# Reshaping a nanobody against the IS66 accessory protein TnpB

The nanobody covers a patch of TnpB, an accessory protein of IS66 family insertion sequences, where exposed strands lie beside the end of a helix and its following loop. The surface mixes acidic side chains, greasy spots and accessible backbone.

Target: MEPWIMLFNSFSGLHVYLYRQPTDMRKSFEGLSGIVSSALDANPLSGDVFVFLNKRRDRIKLMLWDRDGFWIFYKRLEKGTFQLPAIDSSMDAVELSYDMLWLMIAGIDSNFIKRRPRYVLKNGTTC

Starting nanobody: QVQLVESGGGLVQPGRSLRLSCAASGYTRTILRMAWYRQAPGKQRELVASITLLSNAEYADSVKGRFTISRDNGKNTVYLQMNSLKPEDTAVYYCNVGLGKYWGQGTQVTVSS

Numbering runs sequentially along each chain, not by an antibody scheme. The binder's CDR1 loop reaches target Tyr17 and Ala39 to Asp41, CDR2 meets His15, Met91 and Glu95, and CDR3 lies around Asp41 to Asn43.

Nothing here is measured in a lab: the structures are computed, and each effect is judged by how a prediction model rates the interface. Every round changes the binder and is compared with the parent, the best design so far.

## Round 1: L54G + L99F

What happens when one leucine becomes glycine in CDR2 and another becomes phenylalanine in CDR3?

Result: The pair is predicted to strengthen binding and becomes the parent. Gly54 trades packing against target Glu95 for a backbone hydrogen bond to it. Phe99 still touches target Ala42 and Asn43 but loses Tyr17, Ser46, Phe50 and the hydrogen bond to Asn43. In CDR1, Tyr27 and Thr30 gain hydrogen bonds, while Arg33 loses its salt bridge to target Asp48. Neither change can be credited alone.

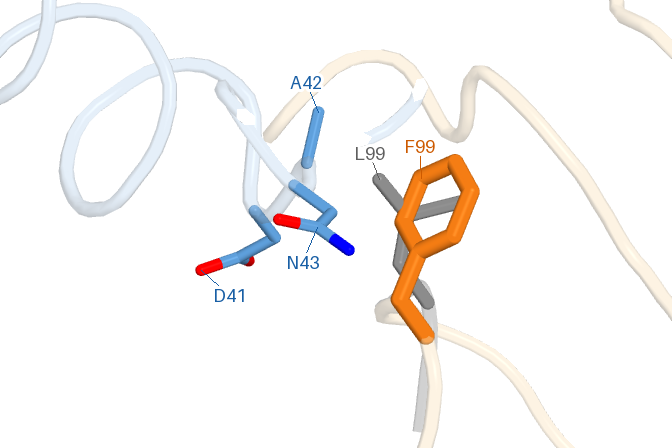
L99F near target Asp41, Ala42 and Asn43, with the old binder laid onto the new pose, the old side chain gray, the new one orange and target residues blue. Here and below, any dashes link polar atoms that lie close in one sampled model; the description keeps to bonds found in a majority of the models.

## Round 2: L32V + G54A

How does the binder take a shorter side chain in CDR1 and an added methyl in CDR2?

Result: These changes are predicted to weaken binding, so the parent stays. Val32 still meets target Tyr17 but no longer reaches Leu40. Ala54 keeps the backbone bond to target Glu95 and adds packing. The lost hydrophobic contact is a plausible cost, though the alanine may contribute.

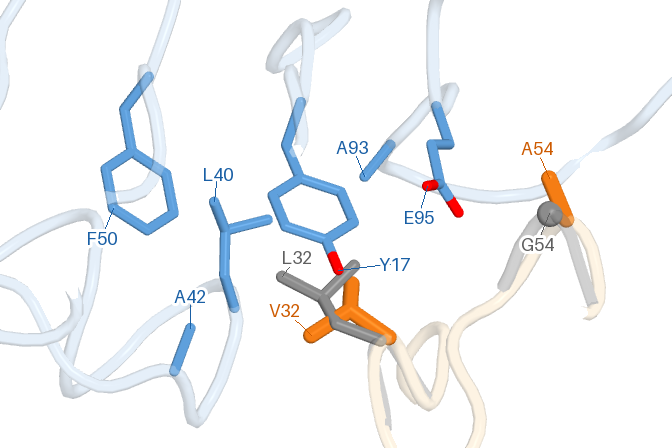
L32V + G54A with target Tyr17, Leu40 and Glu95.

## Round 3: T30L

Can leucine stand in for a CDR1 threonine?

Result: The change is predicted to be severely damaging and is dropped. Thr30 nestles against target Met91 and Ala93 and hydrogen-bonds to the backbone of Asp92. Leucine is larger and has no hydroxyl, which may explain why the model cannot place this variant reliably.

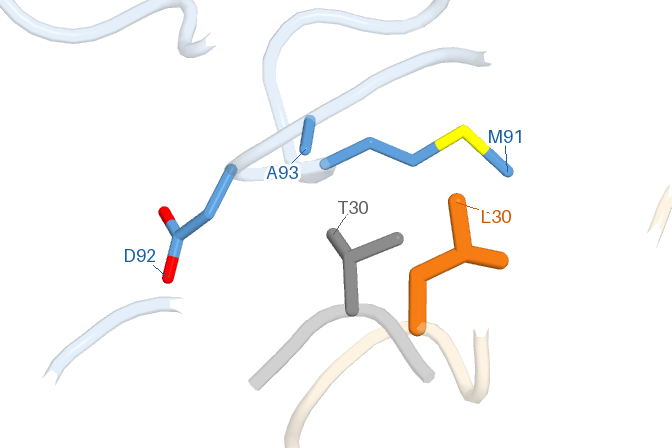
T30L beside target Met91, Asp92 and Ala93.

## Round 4: F99S

What if the aromatic ring in CDR3 gives way to a small hydroxyl side chain?

Result: Serine is predicted to be advantageous and is carried forward. It touches target Ala42 and Asn43 just as phenylalanine does, and binder Arg33 regains its salt bridge to target Asp48. The ring appears unnecessary, and a small polar residue may settle more easily against this loop.

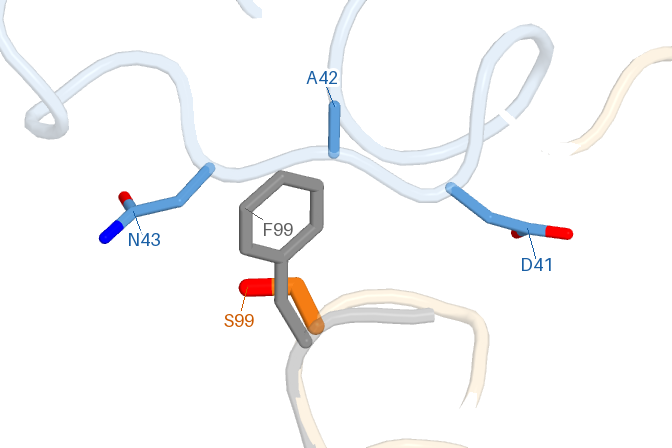
F99S near target Asp41, Ala42 and Asn43, with the old binder laid onto the new pose.

## Round 5: L32D + S99D

How do aspartates fare in CDR1 and CDR3?

Result: They are predicted to weaken binding sharply, and the parent stands. No credible docking emerges. Asp32 would put charge where leucine covers target Tyr17 and Leu40, while Asp99 would sit near the target's own Asp41. Either could be costly.

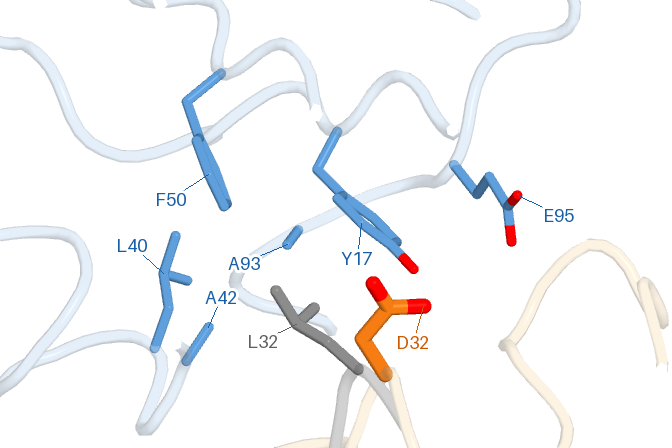
L32D near target Tyr17, Leu40 and Phe50, with the variant laid onto the parent's pose.

## Round 6: L32N + G98L

What about a neutral amide in CDR1 with a leucine in CDR3?

Result: This combination is predicted to be highly damaging and is discarded. Its placement is uncertain. Asparagine removes the greasy side chain facing target Tyr17 and Leu40. Gly98 only grazes target Asp41, but replacing it could restrict the loop's shape.

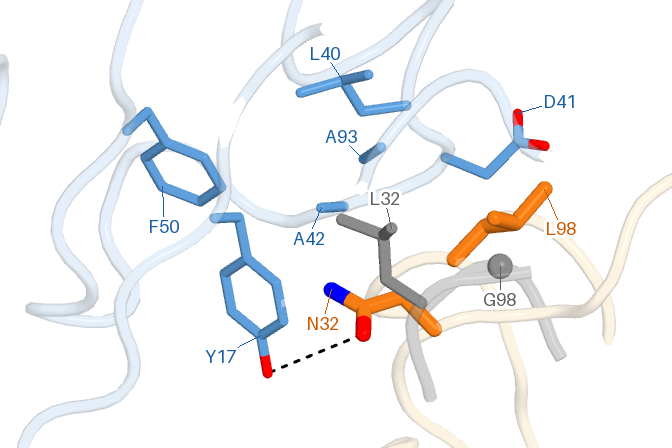
L32N + G98L with target Tyr17, Leu40 and Asp41.

## Round 7: T52I + S55N

What follows when two CDR2 hydroxyl residues become isoleucine and asparagine?

Result: The pair is predicted to weaken binding greatly and is not kept. The model finds no dependable arrangement. Thr52 rests on target His15 and hydrogen-bonds to Glu95, a bond isoleucine's side chain cannot make. Ser55 merely brushes that glutamate, making position 52 the likelier cause.

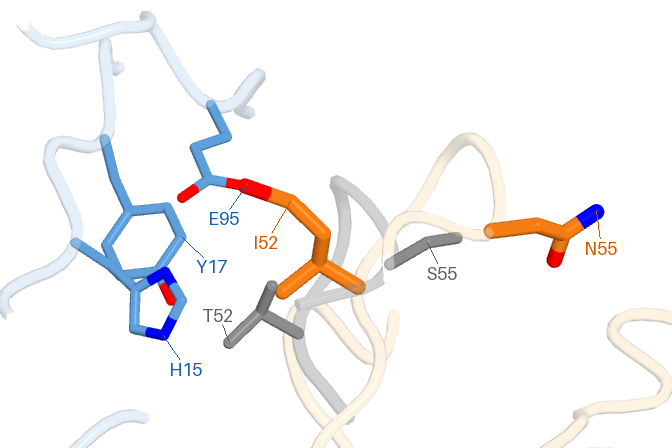
T52I + S55N with target His15, Tyr17 and Glu95.

## Round 8: R33K + G54T

Does it matter if CDR1 swaps one positive residue for another while CDR2 gains a threonine?

Result: The variant is predicted to be damaging, so the parent remains. Lys33 preserves the salt bridge to target Asp48. Thr54 keeps the backbone bond to target Glu95 and adds packing and another hydrogen bond, while binder Thr30 gains bonds to target Asp92. These contacts do not explain the decline.

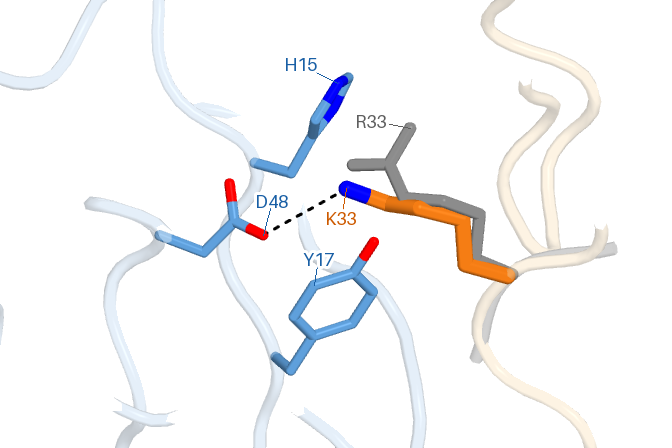
R33K with target His15, Tyr17 and Asp48.

## Round 9: R29L + T52I

How do hydrophobic replacements in both CDR1 and CDR2 behave?

Result: Together they are predicted to weaken binding drastically and are set aside. No trustworthy complex appears. Arg29 lies against target Ala39, and leucine removes its positive charge from an acidic neighborhood. Ile52 again lacks the hydroxyl for target Glu95, so the causes cannot be separated.

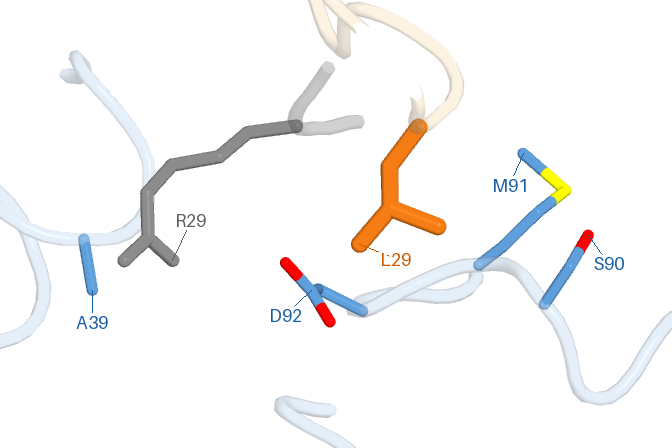
R29L near target Ala39, Met91 and Asp92, with the variant laid onto the parent's pose.

## Round 10: R29W + T52Y

What do aromatic rings do at those same positions?

Result: The rings are predicted to be very damaging, leaving the parent in place. The binding mode is unresolved. Tryptophan brings bulk to the site by target Ala39. Tyrosine has a hydroxyl but holds it much farther out than threonine, probably a poor fit beside target His15 and Glu95.

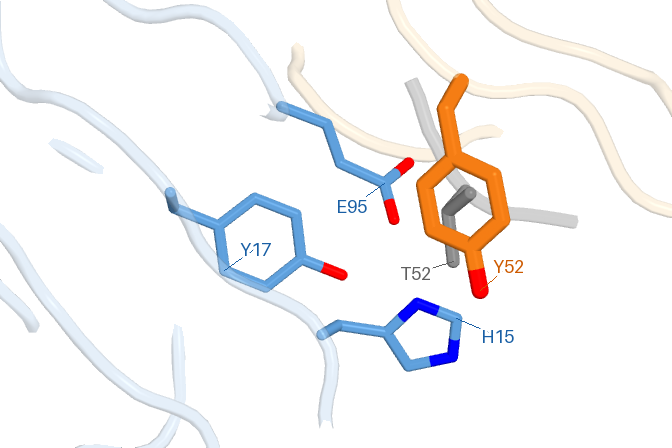
T52Y with target His15, Tyr17 and Glu95.

## Round 11: T52S + N56F

What if CDR2 loses a methyl at one position and gains a ring at another?

Result: The pair is predicted to be tolerated, with essentially no change, and the parent is retained. Ser52 preserves both the contact with target His15 and the bond to Glu95. Phe56 still touches His15 but gives up asparagine's bond to Glu95. Both may be neutral, or their effects may cancel.

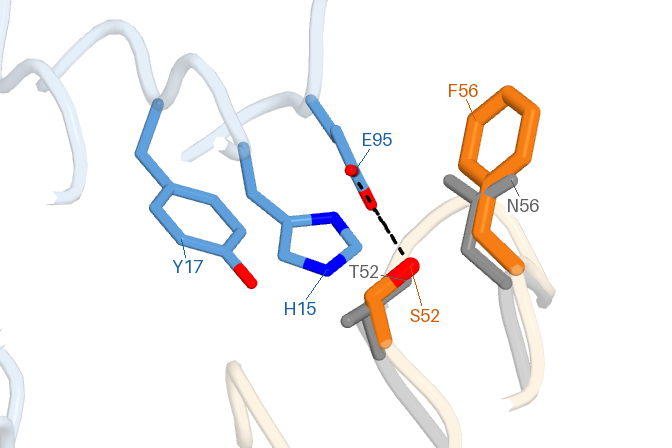
T52S + N56F with target His15, Tyr17 and Glu95.

## Round 12: L53V + G54W

Can neighboring CDR2 positions trade bulk, one shrinking and one growing?

Result: The exchange is predicted to weaken binding severely and goes no further. The model cannot settle on a placement. Valine may fall short of target Met91 and Val94, which Leu53 touches, and tryptophan may crowd the spot where Gly54's backbone bonds to target Glu95.

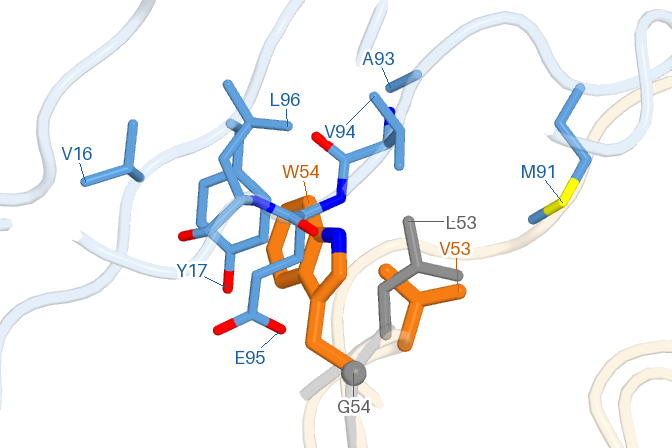
L53V + G54W near target Met91, Val94 and Glu95, with the variant laid onto the parent's pose.

## Round 13: R29W + Y59F

How does tryptophan in CDR1 fare alongside removal of a CDR2 hydroxyl?

Result: This pairing is predicted to be strongly damaging and is left behind. Trp29 packs against and hydrogen-bonds to target Asp41, replacing arginine's contact with Ala39. Phe59 loses tyrosine's faint touch on target Asn123. The lost positive charge may matter, but the contacts hardly account for so large a drop.

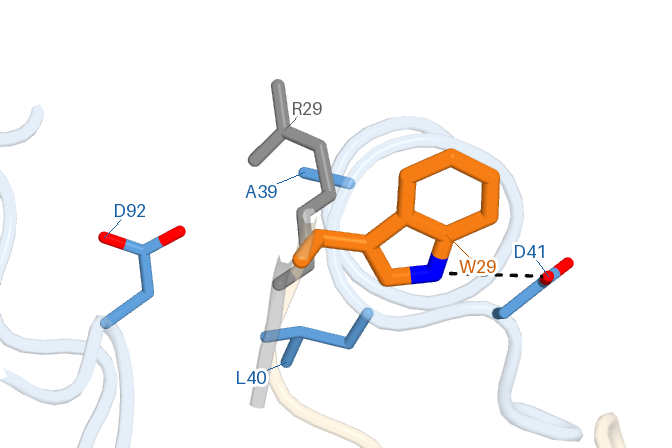
R29W with target Ala39, Leu40 and Asp41.

## Round 14: T52N

Can an amide replace the hydroxyl at this CDR2 position?

Result: Asparagine alone is predicted to weaken binding dramatically, and the parent holds. No convincing complex forms in the model. Since serine preserves the contacts with target His15 and Glu95, the site seems to need a short hydroxyl side chain, with polarity alone insufficient.

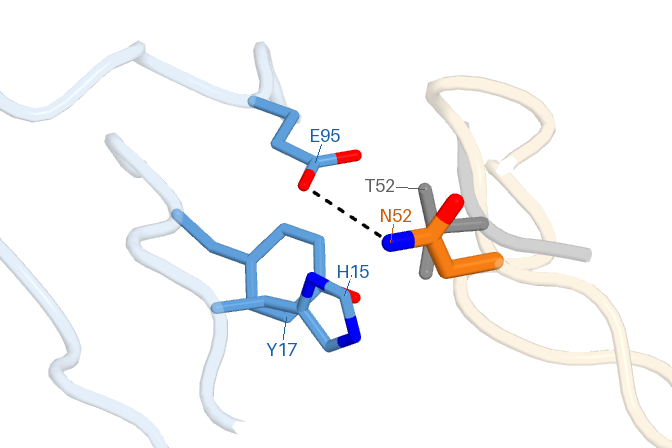
T52N with target His15, Tyr17 and Glu95.

## Round 15: G98R + S99N

What do arginine and asparagine bring to CDR3?

Result: They are predicted to be damaging and are not adopted. Arg98 forms a salt bridge with target Asp41 and hydrogen-bonds to the backbones of Ser37 and Asp41. Asn99, however, loses serine's packing and only skims target Asn43 and Ser46. That loss, or the loss of glycine's flexibility, may outweigh the new bonds.

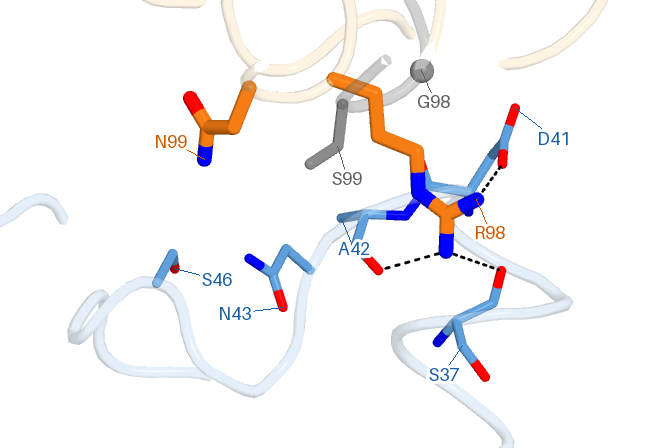
G98R + S99N with target Ser37, Asp41, Asn43 and Ser46.

## Round 16: T52S + K101N

What happens when serine in CDR2 accompanies removal of a CDR3 charge?

Result: The combination is predicted to strengthen binding and becomes the parent. Ser52 keeps its contacts with target His15 and Glu95. Asn101 gives up lysine's salt bridge to target Asp41, and Arg33 loses its bridge to Asp48. However, binder Arg29 now pairs with Asp41, Ser99 hydrogen-bonds to it, and Leu32 gains a backbone bond to target Tyr17. The benefit may come from this resettling, though neither change is tested alone.

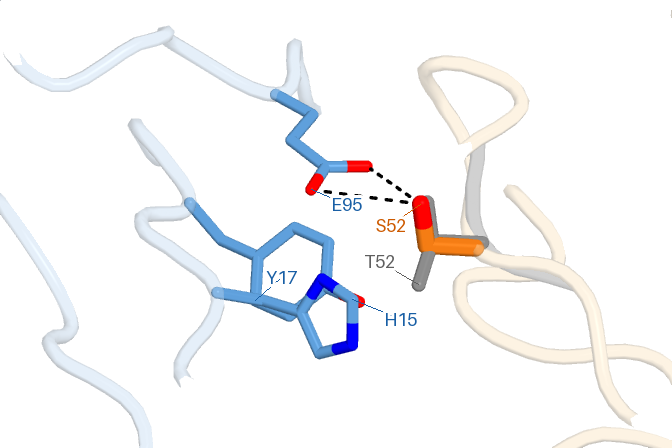
T52S with target His15, Tyr17 and Glu95.

## Round 17: A57G + S99H

How does the binder respond to glycine in CDR2 and histidine in CDR3?

Result: The pair is predicted to weaken binding substantially and is passed over. The binder shifts on the target. His99 touches target Ala42 and Asn43 but loses both of serine's hydrogen bonds to Asp41, a plausible cause. Position 57 makes no consistent contact either way, though glycine could loosen CDR2.

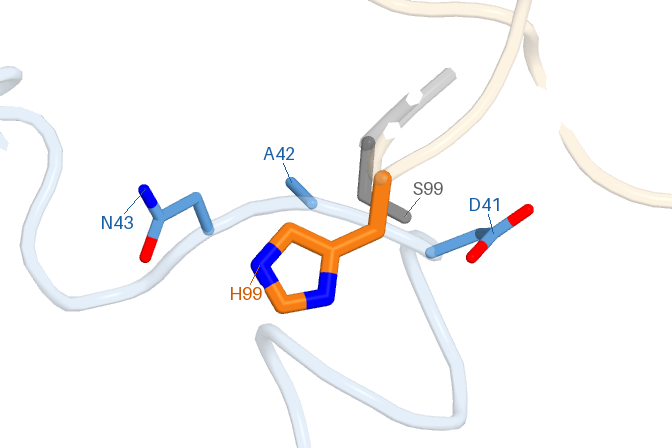
S99H with target Asp41, Ala42 and Asn43.

## Round 18: R29G + G54D

What if CDR1 loses an arginine while CDR2 gains an aspartate?

Result: These changes are predicted to be deeply damaging, so the parent stays. The model offers no reliable docking. Glycine cannot reproduce Arg29's salt bridge to target Asp41 or its bond to the Ser38 backbone, and Asp54 would bring negative charge beside target Glu95.

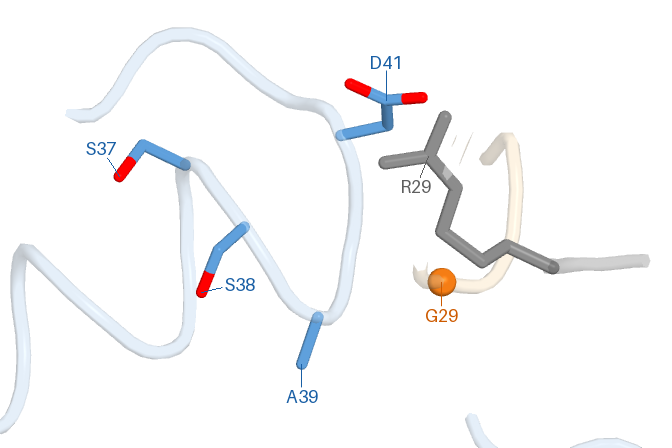
R29G with target Ser38, Ala39 and Asp41.

## What this target wants from a binder

The best design comes from round 16 and carries T52S + L54G + L99S + K101N. It is predicted to bind far better than the starting nanobody, with moderate confidence in the modelled interface.

Final nanobody: QVQLVESGGGLVQPGRSLRLSCAASGYTRTILRMAWYRQAPGKQRELVASISLGSNAEYADSVKGRFTISRDNGKNTVYLQMNSLKPEDTAVYYCNVGSGNYWGQGTQVTVSS

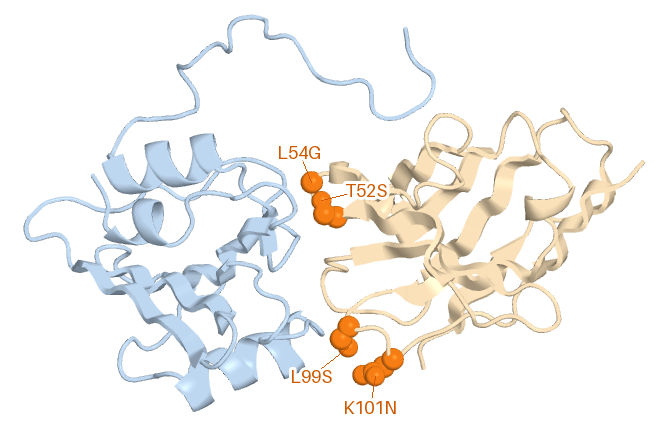
The final complex, target pale blue and binder pale orange, with side chains that differ from the start as orange spheres.

The predictions favor hydrogen-bond donors around two target acids. Glu95 is held by binder Ser52, Asn56 and the backbones of Leu53 and Gly54. Position 52 suits serine or threonine, and position 54 appears to suit glycine. Asp41 is met by binder Tyr27, a positive Arg29 and a small, polar Ser99.

Between these sites, the predictions favor binder Leu32 against target Tyr17 and Leu40, Leu53 against Ala93 and Val94, and Thr30 bonding to the Asp92 backbone.

The clearest changes to avoid are leucine at 30 and asparagine at 52, each tested alone. Paired changes also caution against bulk at 52 or 54, polar residues at 32, replacing Arg29 or Gly98, and placing acids beside the target's acids. Extra contacts, even salt bridges, do not by themselves ensure stronger predicted binding.